# Reading mutations in a minibinder against a PRD domain-containing protein

The target is a PRD domain-containing protein from Bacillaceae.

Target sequence: MDASLKERIDLLHNTNQINDDIFHRLPDIFEKVEKFLDVKLTEENAGSFASHISVALQRISEKKAVTEIAAELETVIEKNPDFYQYAKQLLSENSGDVDINAEAAFITLYFCLLTGRENE

Starting binder sequence: QKKEKKEEEIKEKLKKLIEEFKEQFIKMLKALFKIVPGDKKKKKKKEKRKRDDDEDEDRDDGEKLFKRVLRVFFKYFEADMNFFDDDKEKFLQ

Predicted structure:
């Protein structure tokens, strides 16, 4: 994991934005994303993504997941079903019965940014 | 001084994270509009109908789309910014 991304996650943990379980899982989550997207996550390309997915996982753990999917995000997931399915798998690993579909839709858009797919 | 200096550094780092979320919001909007054909919505509005509220300016339909996208994205950003409770009302303006 990139050292600057580790610093970012440490900051979120030290300020109580994410719990210990999420903090411990994030390195593995980032590695899974890197393998799936075939990209290297660095502070430059993925700093905001790292913050977002960390806090999204915290929202899910607190049963506060976002539940509304805008029509525009529905178009994004329709055009990128592979990203959407993987985002759902990633978020559901420890989500219990929480509806994570809207959170995964937003993650799908991040995956497009990380890979440059929106320019295709 | 010891914890105050460390606390001040943490506050500066958190402020940078907030600014990054704002910049990321703009990038996300741009990416969204590249994936969703936004210019066809202006054409579709013009062809769609002459309903009473459609007889006005093109601004009205563009504003409805923009407000809807902002509401959804703002929910994500509000949720991300939950640890800044004292600033939450500023983002809702």
């Amino acid at each position: 994991m990139d050292a600057s991304l580790k610093e970012r996650i440490d900051l979120l943990h030290n300020t109580n934005q994410i719990n210990d379980d999420i903090f411990h899982r994030l390195p593995d989550i980032f590695e899974k994303v890197e393998k799936f997207l075939d990209v290297k996550l660095t502070e430059e390309n993925a700093g905001s993504f790292a913050s977002h997915i960390s806090v999204a996982l915290q929202r899910i753990s607190e049963k506060k997941a976002v539940t509304e999917i805008a029509a525009e995000l529905e178009t994004v997931i329709e055009k990128n079903p592979d990203f959407y399915q993987y985002a759902k798998q990633l978020l559901s690993e420890n989500s219990g019965d929480v509806d994570i579909n809207a959170e995964a839709a937003f993650i799908t858009l991040y995956f497009c940014l990380l890979t440059g797919r929106e320019n295709e | 001084q010891k914890k105050e200096k460390k606390e001040e550094e943490i506050k500066e780092k958190l402020k940078k994270l907030i600014e990054e979320f704002k910049e990321q919001f703009i990038k996300m909007l741009k990416a969204l509009f590249k994936i969703v054909p936004g210019d066809k919505k202006k054409k579709k509005k013009k062809e769609k109908r002459k309903r009473d509220d459609d007889e006005d300016e093109d601004r009205d339909d563009g504003e409805k789309l923009f407000k809807r996208v902002l509401r959804v994205f703002f929910k994500y950003f509000e949720a991300d910014m939950n640890f800044f409770d004292d600033d939450k009302e500023k983002f809702l303006q």

Every structure and outcome here is computed, and none has been measured.

## Phe21Gln, Tyr76Asn, Asp87Asn

With glutamine in place of the binder's Phe21 and asparagine in place of both Tyr76 and Asp87, the design ranks higher and becomes the working design. The starting binder has no reliable placement, but this one settles. On helix 1, Gln21 rests against target Ser48 and hydrogen-bonds to target Tyr110. On helix 2, Asn76 meets target Phe106, while Asn87 makes no lasting contact. The credit cannot be divided among the three.

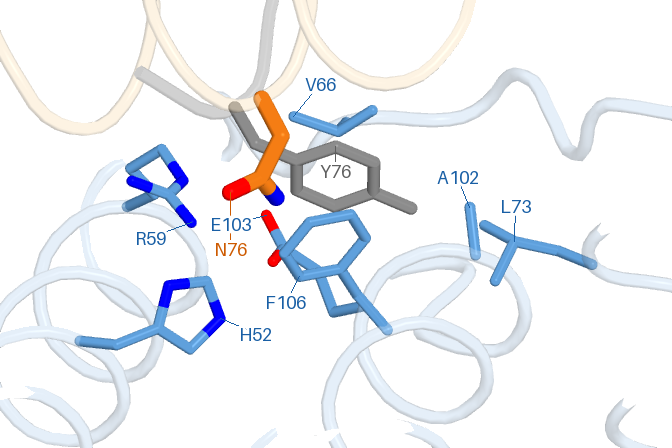
Asparagine (orange) in place of Tyr76 (gray), with target residues in blue, including His52, Arg59 and Phe106. Each close-up shows one of several predicted models, with close polar atoms joined by dashes; the text follows the consensus of the predictions, so the two can differ.

## Gln21Glu, Leu65His, Phe83His

Glutamate in place of Gln21, with histidine in place of both Leu65 and Phe83, is predicted to be damaging. The binder can no longer be placed with confidence. Glutamate may put an unpaired charge beside target Ser48 and Tyr110, though any of the mutations could be responsible.

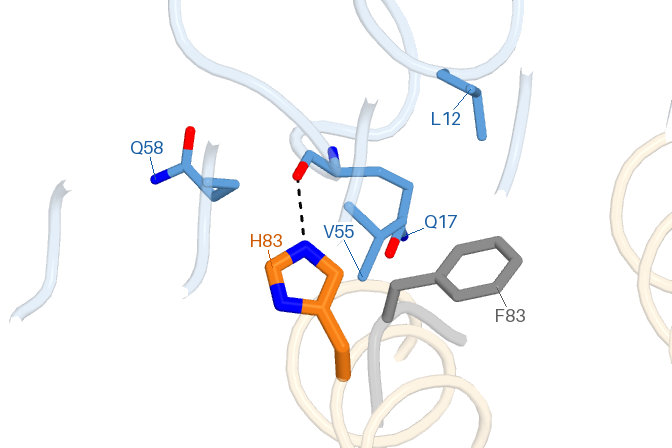
Histidine in place of Phe83, with target Leu12, Gln17, Val55 and Gln58.

## Ala31Lys

Lysine in place of Ala31 ranks far lower. Alanine sits against target Leu113 and Glu118, whereas lysine yields no dependable complex. Although the glutamate offers an opposite charge, the site probably lacks room for a long side chain.

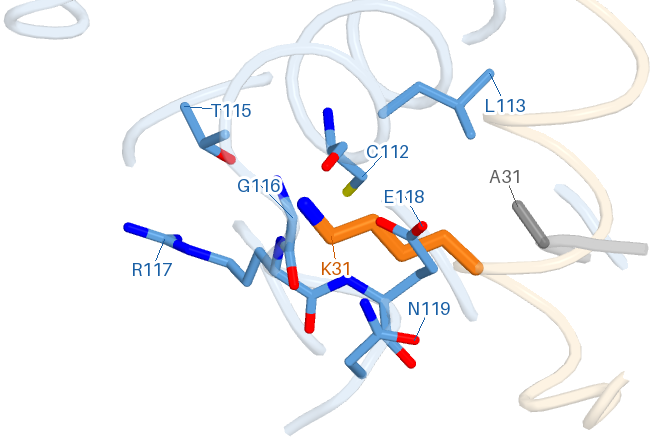
Lysine in place of Ala31, overlaid on the earlier pose near target Leu113 and Glu118.

## Leu14Met, Glu20Leu, Lys34Leu

Methionine in place of Leu14 and leucine in place of both Glu20 and Lys34 are predicted to be tolerated, with little change, and are not kept. Met14 adds target Gln17 to its contacts. Leu20 gives up a salt bridge to target Arg8 but escapes the like charge of target Glu43, and Leu34 loses a hydrogen bond to target Asn119. These effects may cancel.

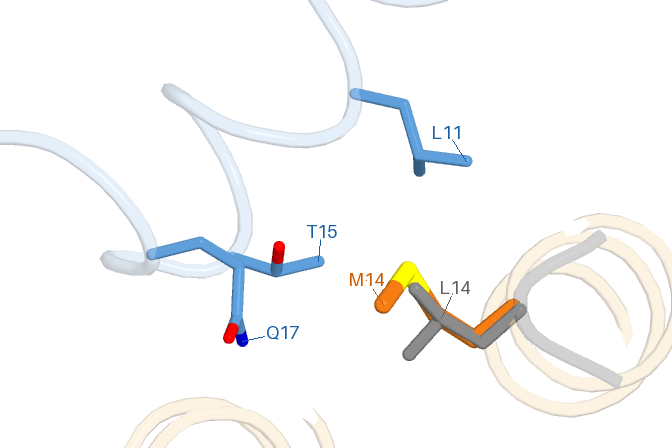
Methionine in place of Leu14, with target Leu11, Thr15 and Gln17.

## Gln24Asn, Lys34Tyr, Phe83Thr

Asparagine in place of Gln24, tyrosine in place of Lys34 and threonine in place of Phe83 give a predicted loss. The binding mode becomes uncertain. Shorter side chains may fall short of target Ser48 and Tyr110 from position 24, or target Gln17 and Val55 from position 83.

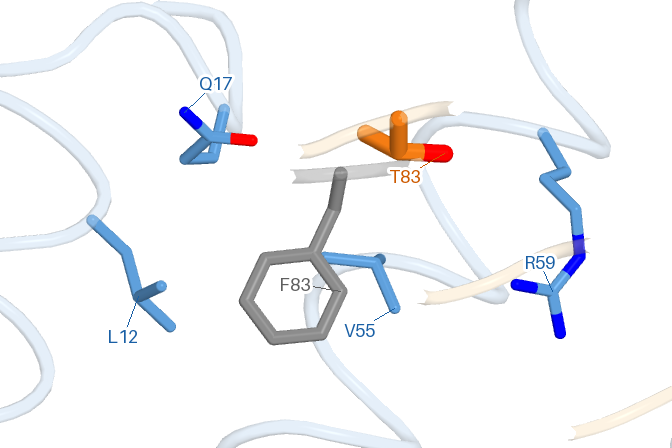
Threonine in place of Phe83, with target Gln17 and Val55.

## Gln24Thr, Leu32Phe, Pro37Val

Threonine in place of Gln24, phenylalanine in place of Leu32 and valine in place of Pro37 are expected to enhance affinity, and all are carried forward. Thr24 keeps glutamine's packing and adds a hydrogen bond to target Ser48. Phe32 reaches beyond target Glu72 to the hydrophobic Leu73 and Val76. Val37 has no steady partner, but removing proline may regularize the helix.

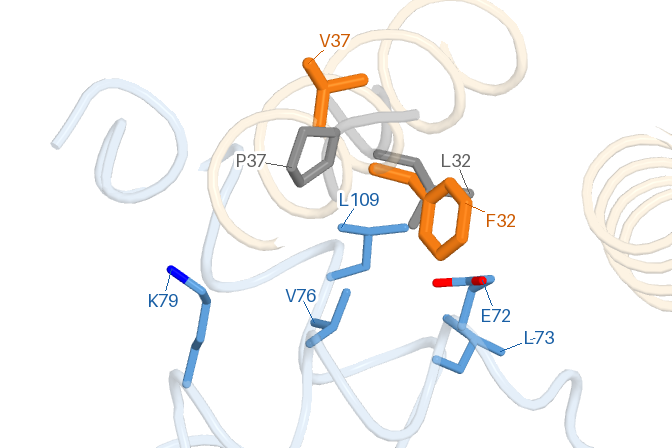
Phenylalanine in place of Leu32 and valine in place of Pro37, with target Leu73, Val76 and Lys79.

## Glu20Asp, Met28Leu, Asp39Thr

Aspartate in place of Glu20, leucine in place of Met28 and threonine in place of Asp39 bring a predicted gain and enter the working design. The contacts do not explain it. Asp20 retains the salt bridge to target Arg8, Leu28 covers the same target Leu109, Tyr110 and Leu113, and Thr39 keeps target Thr75 while losing Lys79.

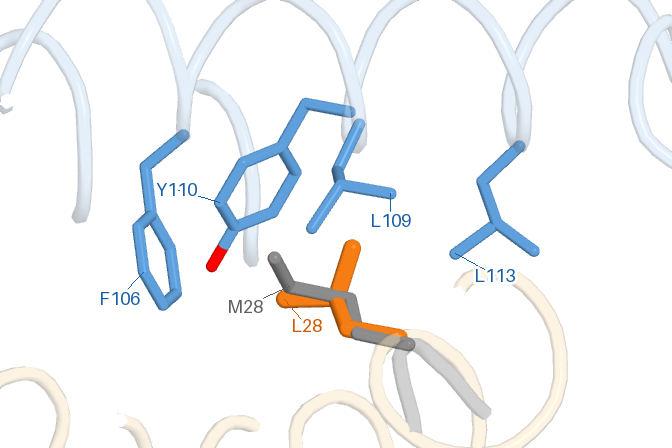
Leucine in place of Met28, with target Phe106, Leu109, Tyr110 and Leu113.

## Leu28Glu, Phe83Thr, Phe84Val

Glutamate in place of Leu28, threonine in place of Phe83 and valine in place of Phe84 are predicted to diminish binding sharply. No convincing pose remains. Burying a charge at position 28 is probably costly, and the design also removes two rings that cover target Leu12, Gln17 and Val55.

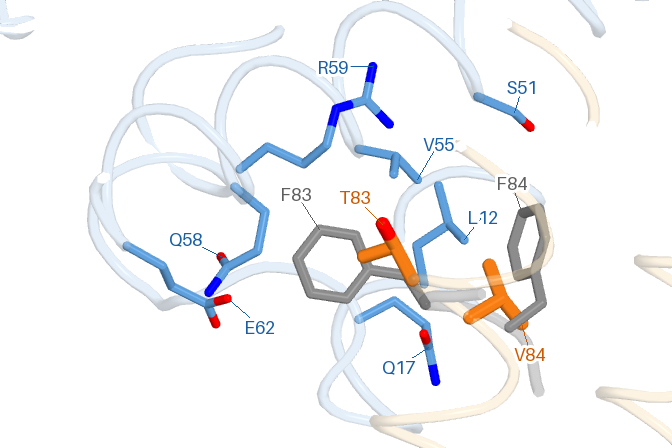
Threonine in place of Phe83 and valine in place of Phe84, with target Leu12, Gln17 and Val55.

## Asp20Glu, Leu28Val, Phe83Leu

The design with glutamate in place of Asp20, valine in place of Leu28 and leucine in place of Phe83 ranks lower. Positions 20 and 28 keep their partners, while Leu83 loses target Arg59. Valine, shorter and less suited to helices, may fill its site less well.

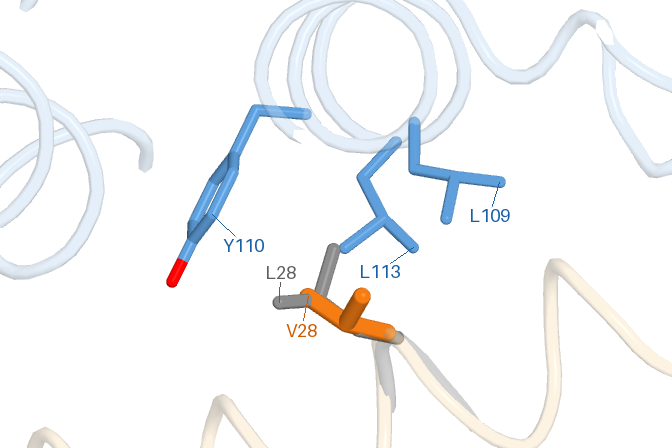
Valine in place of Leu28, with target Leu109, Tyr110 and Leu113.

## Leu28Tyr, Phe83Tyr, Asn87Tyr

Tyrosine in place of each of Leu28, Phe83 and Asn87 produces a large predicted loss. Tyr83 gains hydrogen bonds to target Gln17 and Glu62, but Tyr87 loses steady contact and Tyr28 trades target Leu109 for Ser48. The binder's Asp20 and Thr24 also lose contacts, suggesting that the bulky ring at 28 unseats helix 1.

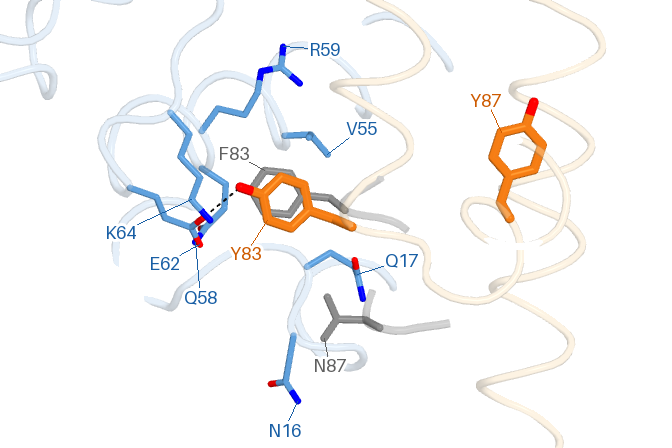
Tyrosine in place of Phe83 and Asn87, with target Asn16, Gln17 and Glu62.

## Ala31Tyr, Arg68His, Arg71Lys

Tyrosine in place of Ala31, histidine in place of Arg68 and lysine in place of Arg71 are expected to reduce affinity. Tyr31 touches more of the target, but its binder neighbors Lys27, Lys34 and Ile35 each lose a contact, consistent with crowding. His68 gains a hydrogen bond to target Glu72, while Lys71 drops a salt bridge to target Glu68.

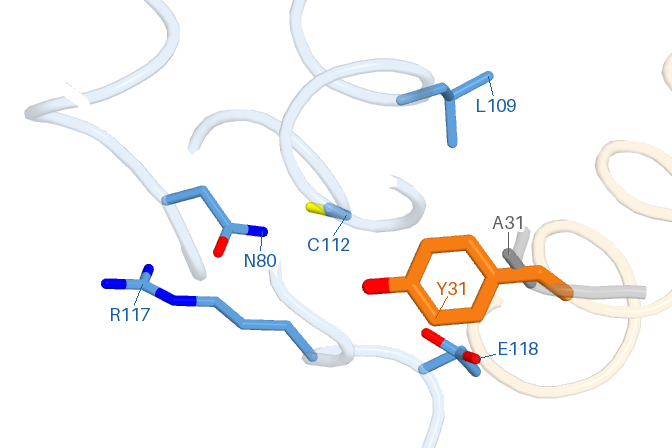
Tyrosine in place of Ala31, with target Leu109, Cys112, Arg117 and Glu118.

## Lys13Arg, Ala31Asn, Asp80Thr

With arginine in place of Lys13, asparagine in place of Ala31 and threonine in place of Asp80, the design ranks lower. Asp80 hydrogen-bonds to target His52 and pairs with target Arg59, but neutral threonine only grazes them, a plausible cause. The binder's Lys34 again loses its hydrogen bond as position 31 grows. Arg13 adds one to the backbone of target Glu7.

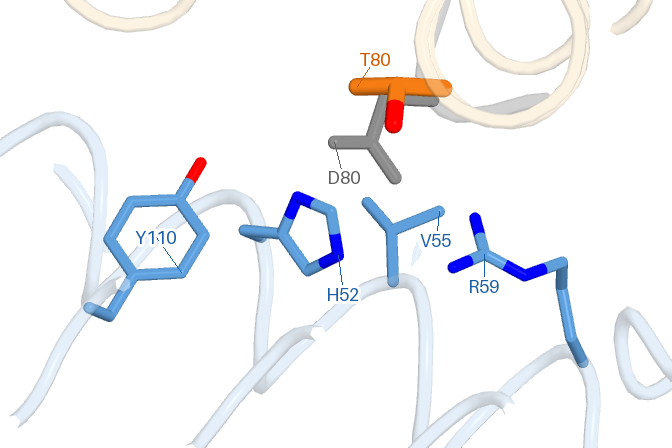
Threonine in place of Asp80, with target His52 and Arg59.

## Phe73Val, Ala79Val, Phe83His

Valine in place of both Phe73 and Ala79, with histidine in place of Phe83, is predicted to boost binding, giving a new working design. Val79 adds hydrophobic contact with target Val66. His83 keeps a ring against target Val55 and hydrogen-bonds to the backbone of target Gln17, while Val73 largely withdraws from target Phe106 and Leu109. Histidine at 83 also appears in an earlier, lower-ranking design, so context matters.

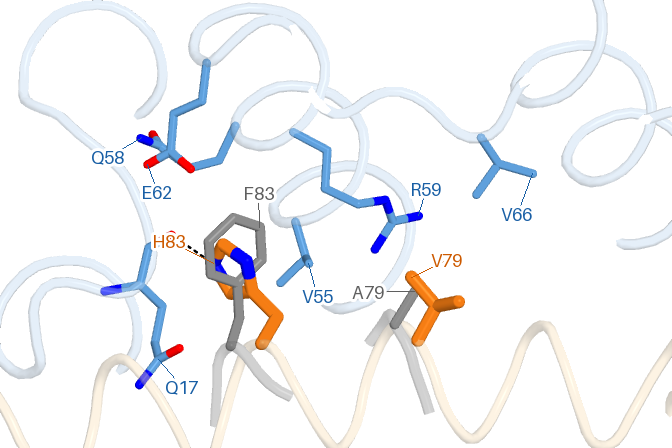
Histidine in place of Phe83 and valine in place of Ala79, with target Gln17, Val55 and Val66.

## Lys13Phe, Leu28Arg, Phe91Lys

Phenylalanine in place of Lys13, arginine in place of Leu28 and lysine in place of Phe91 are predicted to be severely damaging. The binder finds no reliable position. A charge in leucine's hydrophobic site is the likeliest cause, although the ring against target Asn14 and Thr15 is also gone.

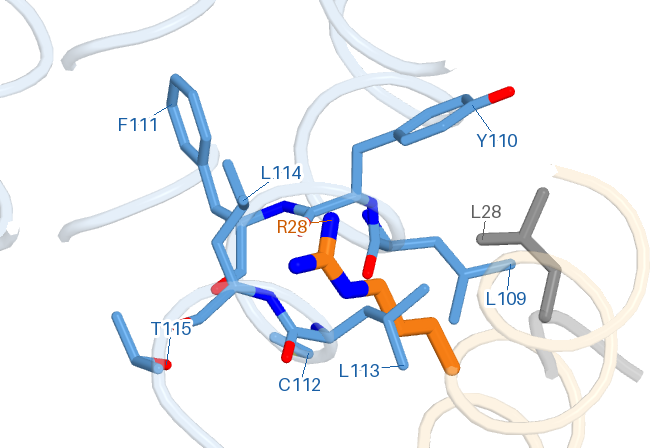
Arginine in place of Leu28, overlaid on the earlier pose near target Leu109, Tyr110 and Leu113.

## Asn87Ser

Serine in place of Asn87 ranks about level with the working design, which stays as it is. Asparagine's contacts with target Asn16 and Gln17 disappear, so they seem to contribute little.

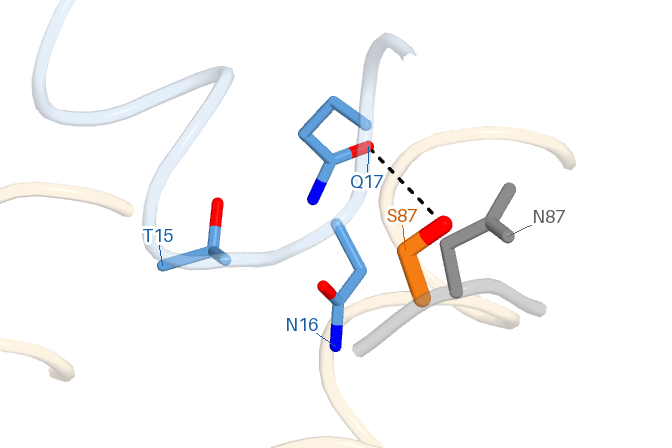
Serine in place of Asn87, with target Thr15, Asn16 and Gln17.

## Ala31His, Val36Thr, Lys88Ile

Histidine in place of Ala31, threonine in place of Val36 and isoleucine in place of Lys88 rank far lower. The complex is no longer confidently modelled. Val36 lies against target Glu72 and Lys88 only brushes target Gln17, but suspicion falls mainly on position 31, where every larger residue tried accompanies a loss.

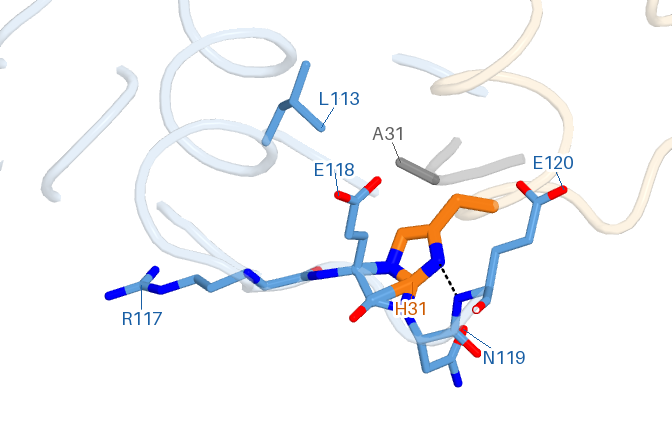
Histidine in place of Ala31, with target Leu113 and Glu118.

## Leu28Ala

Alanine in place of Leu28 is expected to reduce affinity greatly. Leucine contacts target Phe106, Leu109, Tyr110 and Leu113, and trimming it to a methyl group leaves no trustworthy pose. This single mutation suggests that the site must be filled, and that avoiding charge is not enough.

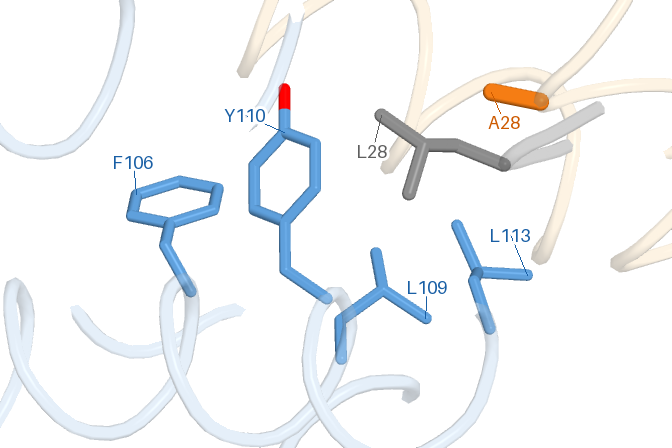
Alanine in place of Leu28, with target Phe106, Leu109, Tyr110 and Leu113.

## Phe32Met

Methionine in place of Phe32 is predicted to be advantageous and is kept. It retains target Leu73, Val76 and Leu109 but leaves the charged Glu72, while the binder's Val36 gains target Thr75. A flexible hydrophobic chain may fit this patch better than a rigid ring.

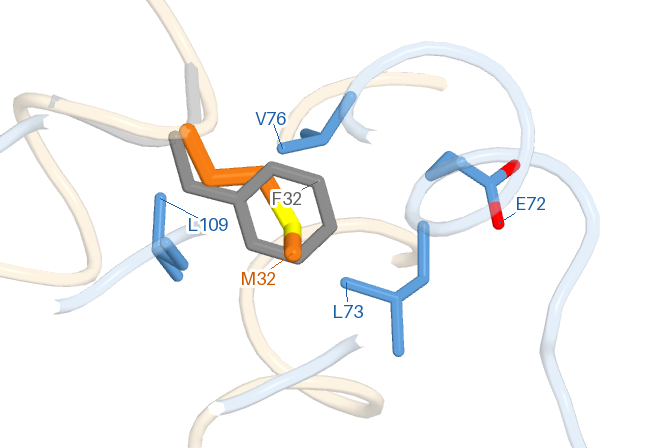
Methionine in place of Phe32, with target Glu72, Leu73, Val76 and Leu109.

## What the predictions favor

The design carrying Met32 is the best overall, ranking far higher than the start, with a confidently predicted interface.

Final binder sequence: QKKEKKEEEIKEKLKKLIEDQKETFIKLLKAMFKIVVGTKKKKKKKEKRKRDDDEDEDRDDGEKLFKRVLRVVFKNFEVDMNHFDDNKEKFLQ

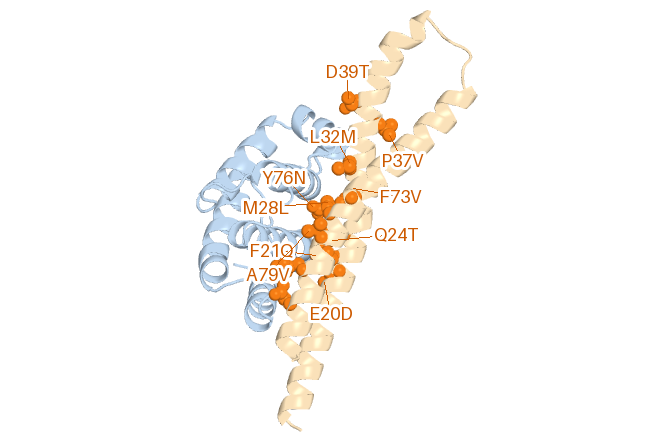
The final complex, with the target pale blue, the binder pale orange and side chains changed from the start as orange spheres.

Single mutations give the clearest guidance, and it concerns helix 1. The predictions favor leucine at binder position 28, filling the patch formed by target Phe106, Leu109, Tyr110 and Leu113. They favor small alanine at 31, against target Glu118, and flexible methionine at 32, against target Leu73, Val76 and Leu109.

Support for the remaining positions comes from combined mutations. The binder's Gln21 and Thr24 supply neutral hydrogen bonds to target Ser48 and Tyr110, and Asp20 pairs with target Arg8. On helix 2, the favored design has an acid at 80 for target His52 and Arg59, a small hydrophobe at 79 for target Val66, and rings at 83 and 84 over target Gln17 and Val55. Position 87 seems to matter little.

The predictions argue against charged, undersized or bulky aromatic residues at 28, enlarging 31, removing the acid at 80, and stripping the rings from 83 and 84. Extra contacts from one side chain are no guarantee of a predicted gain, especially when its neighbors lose theirs.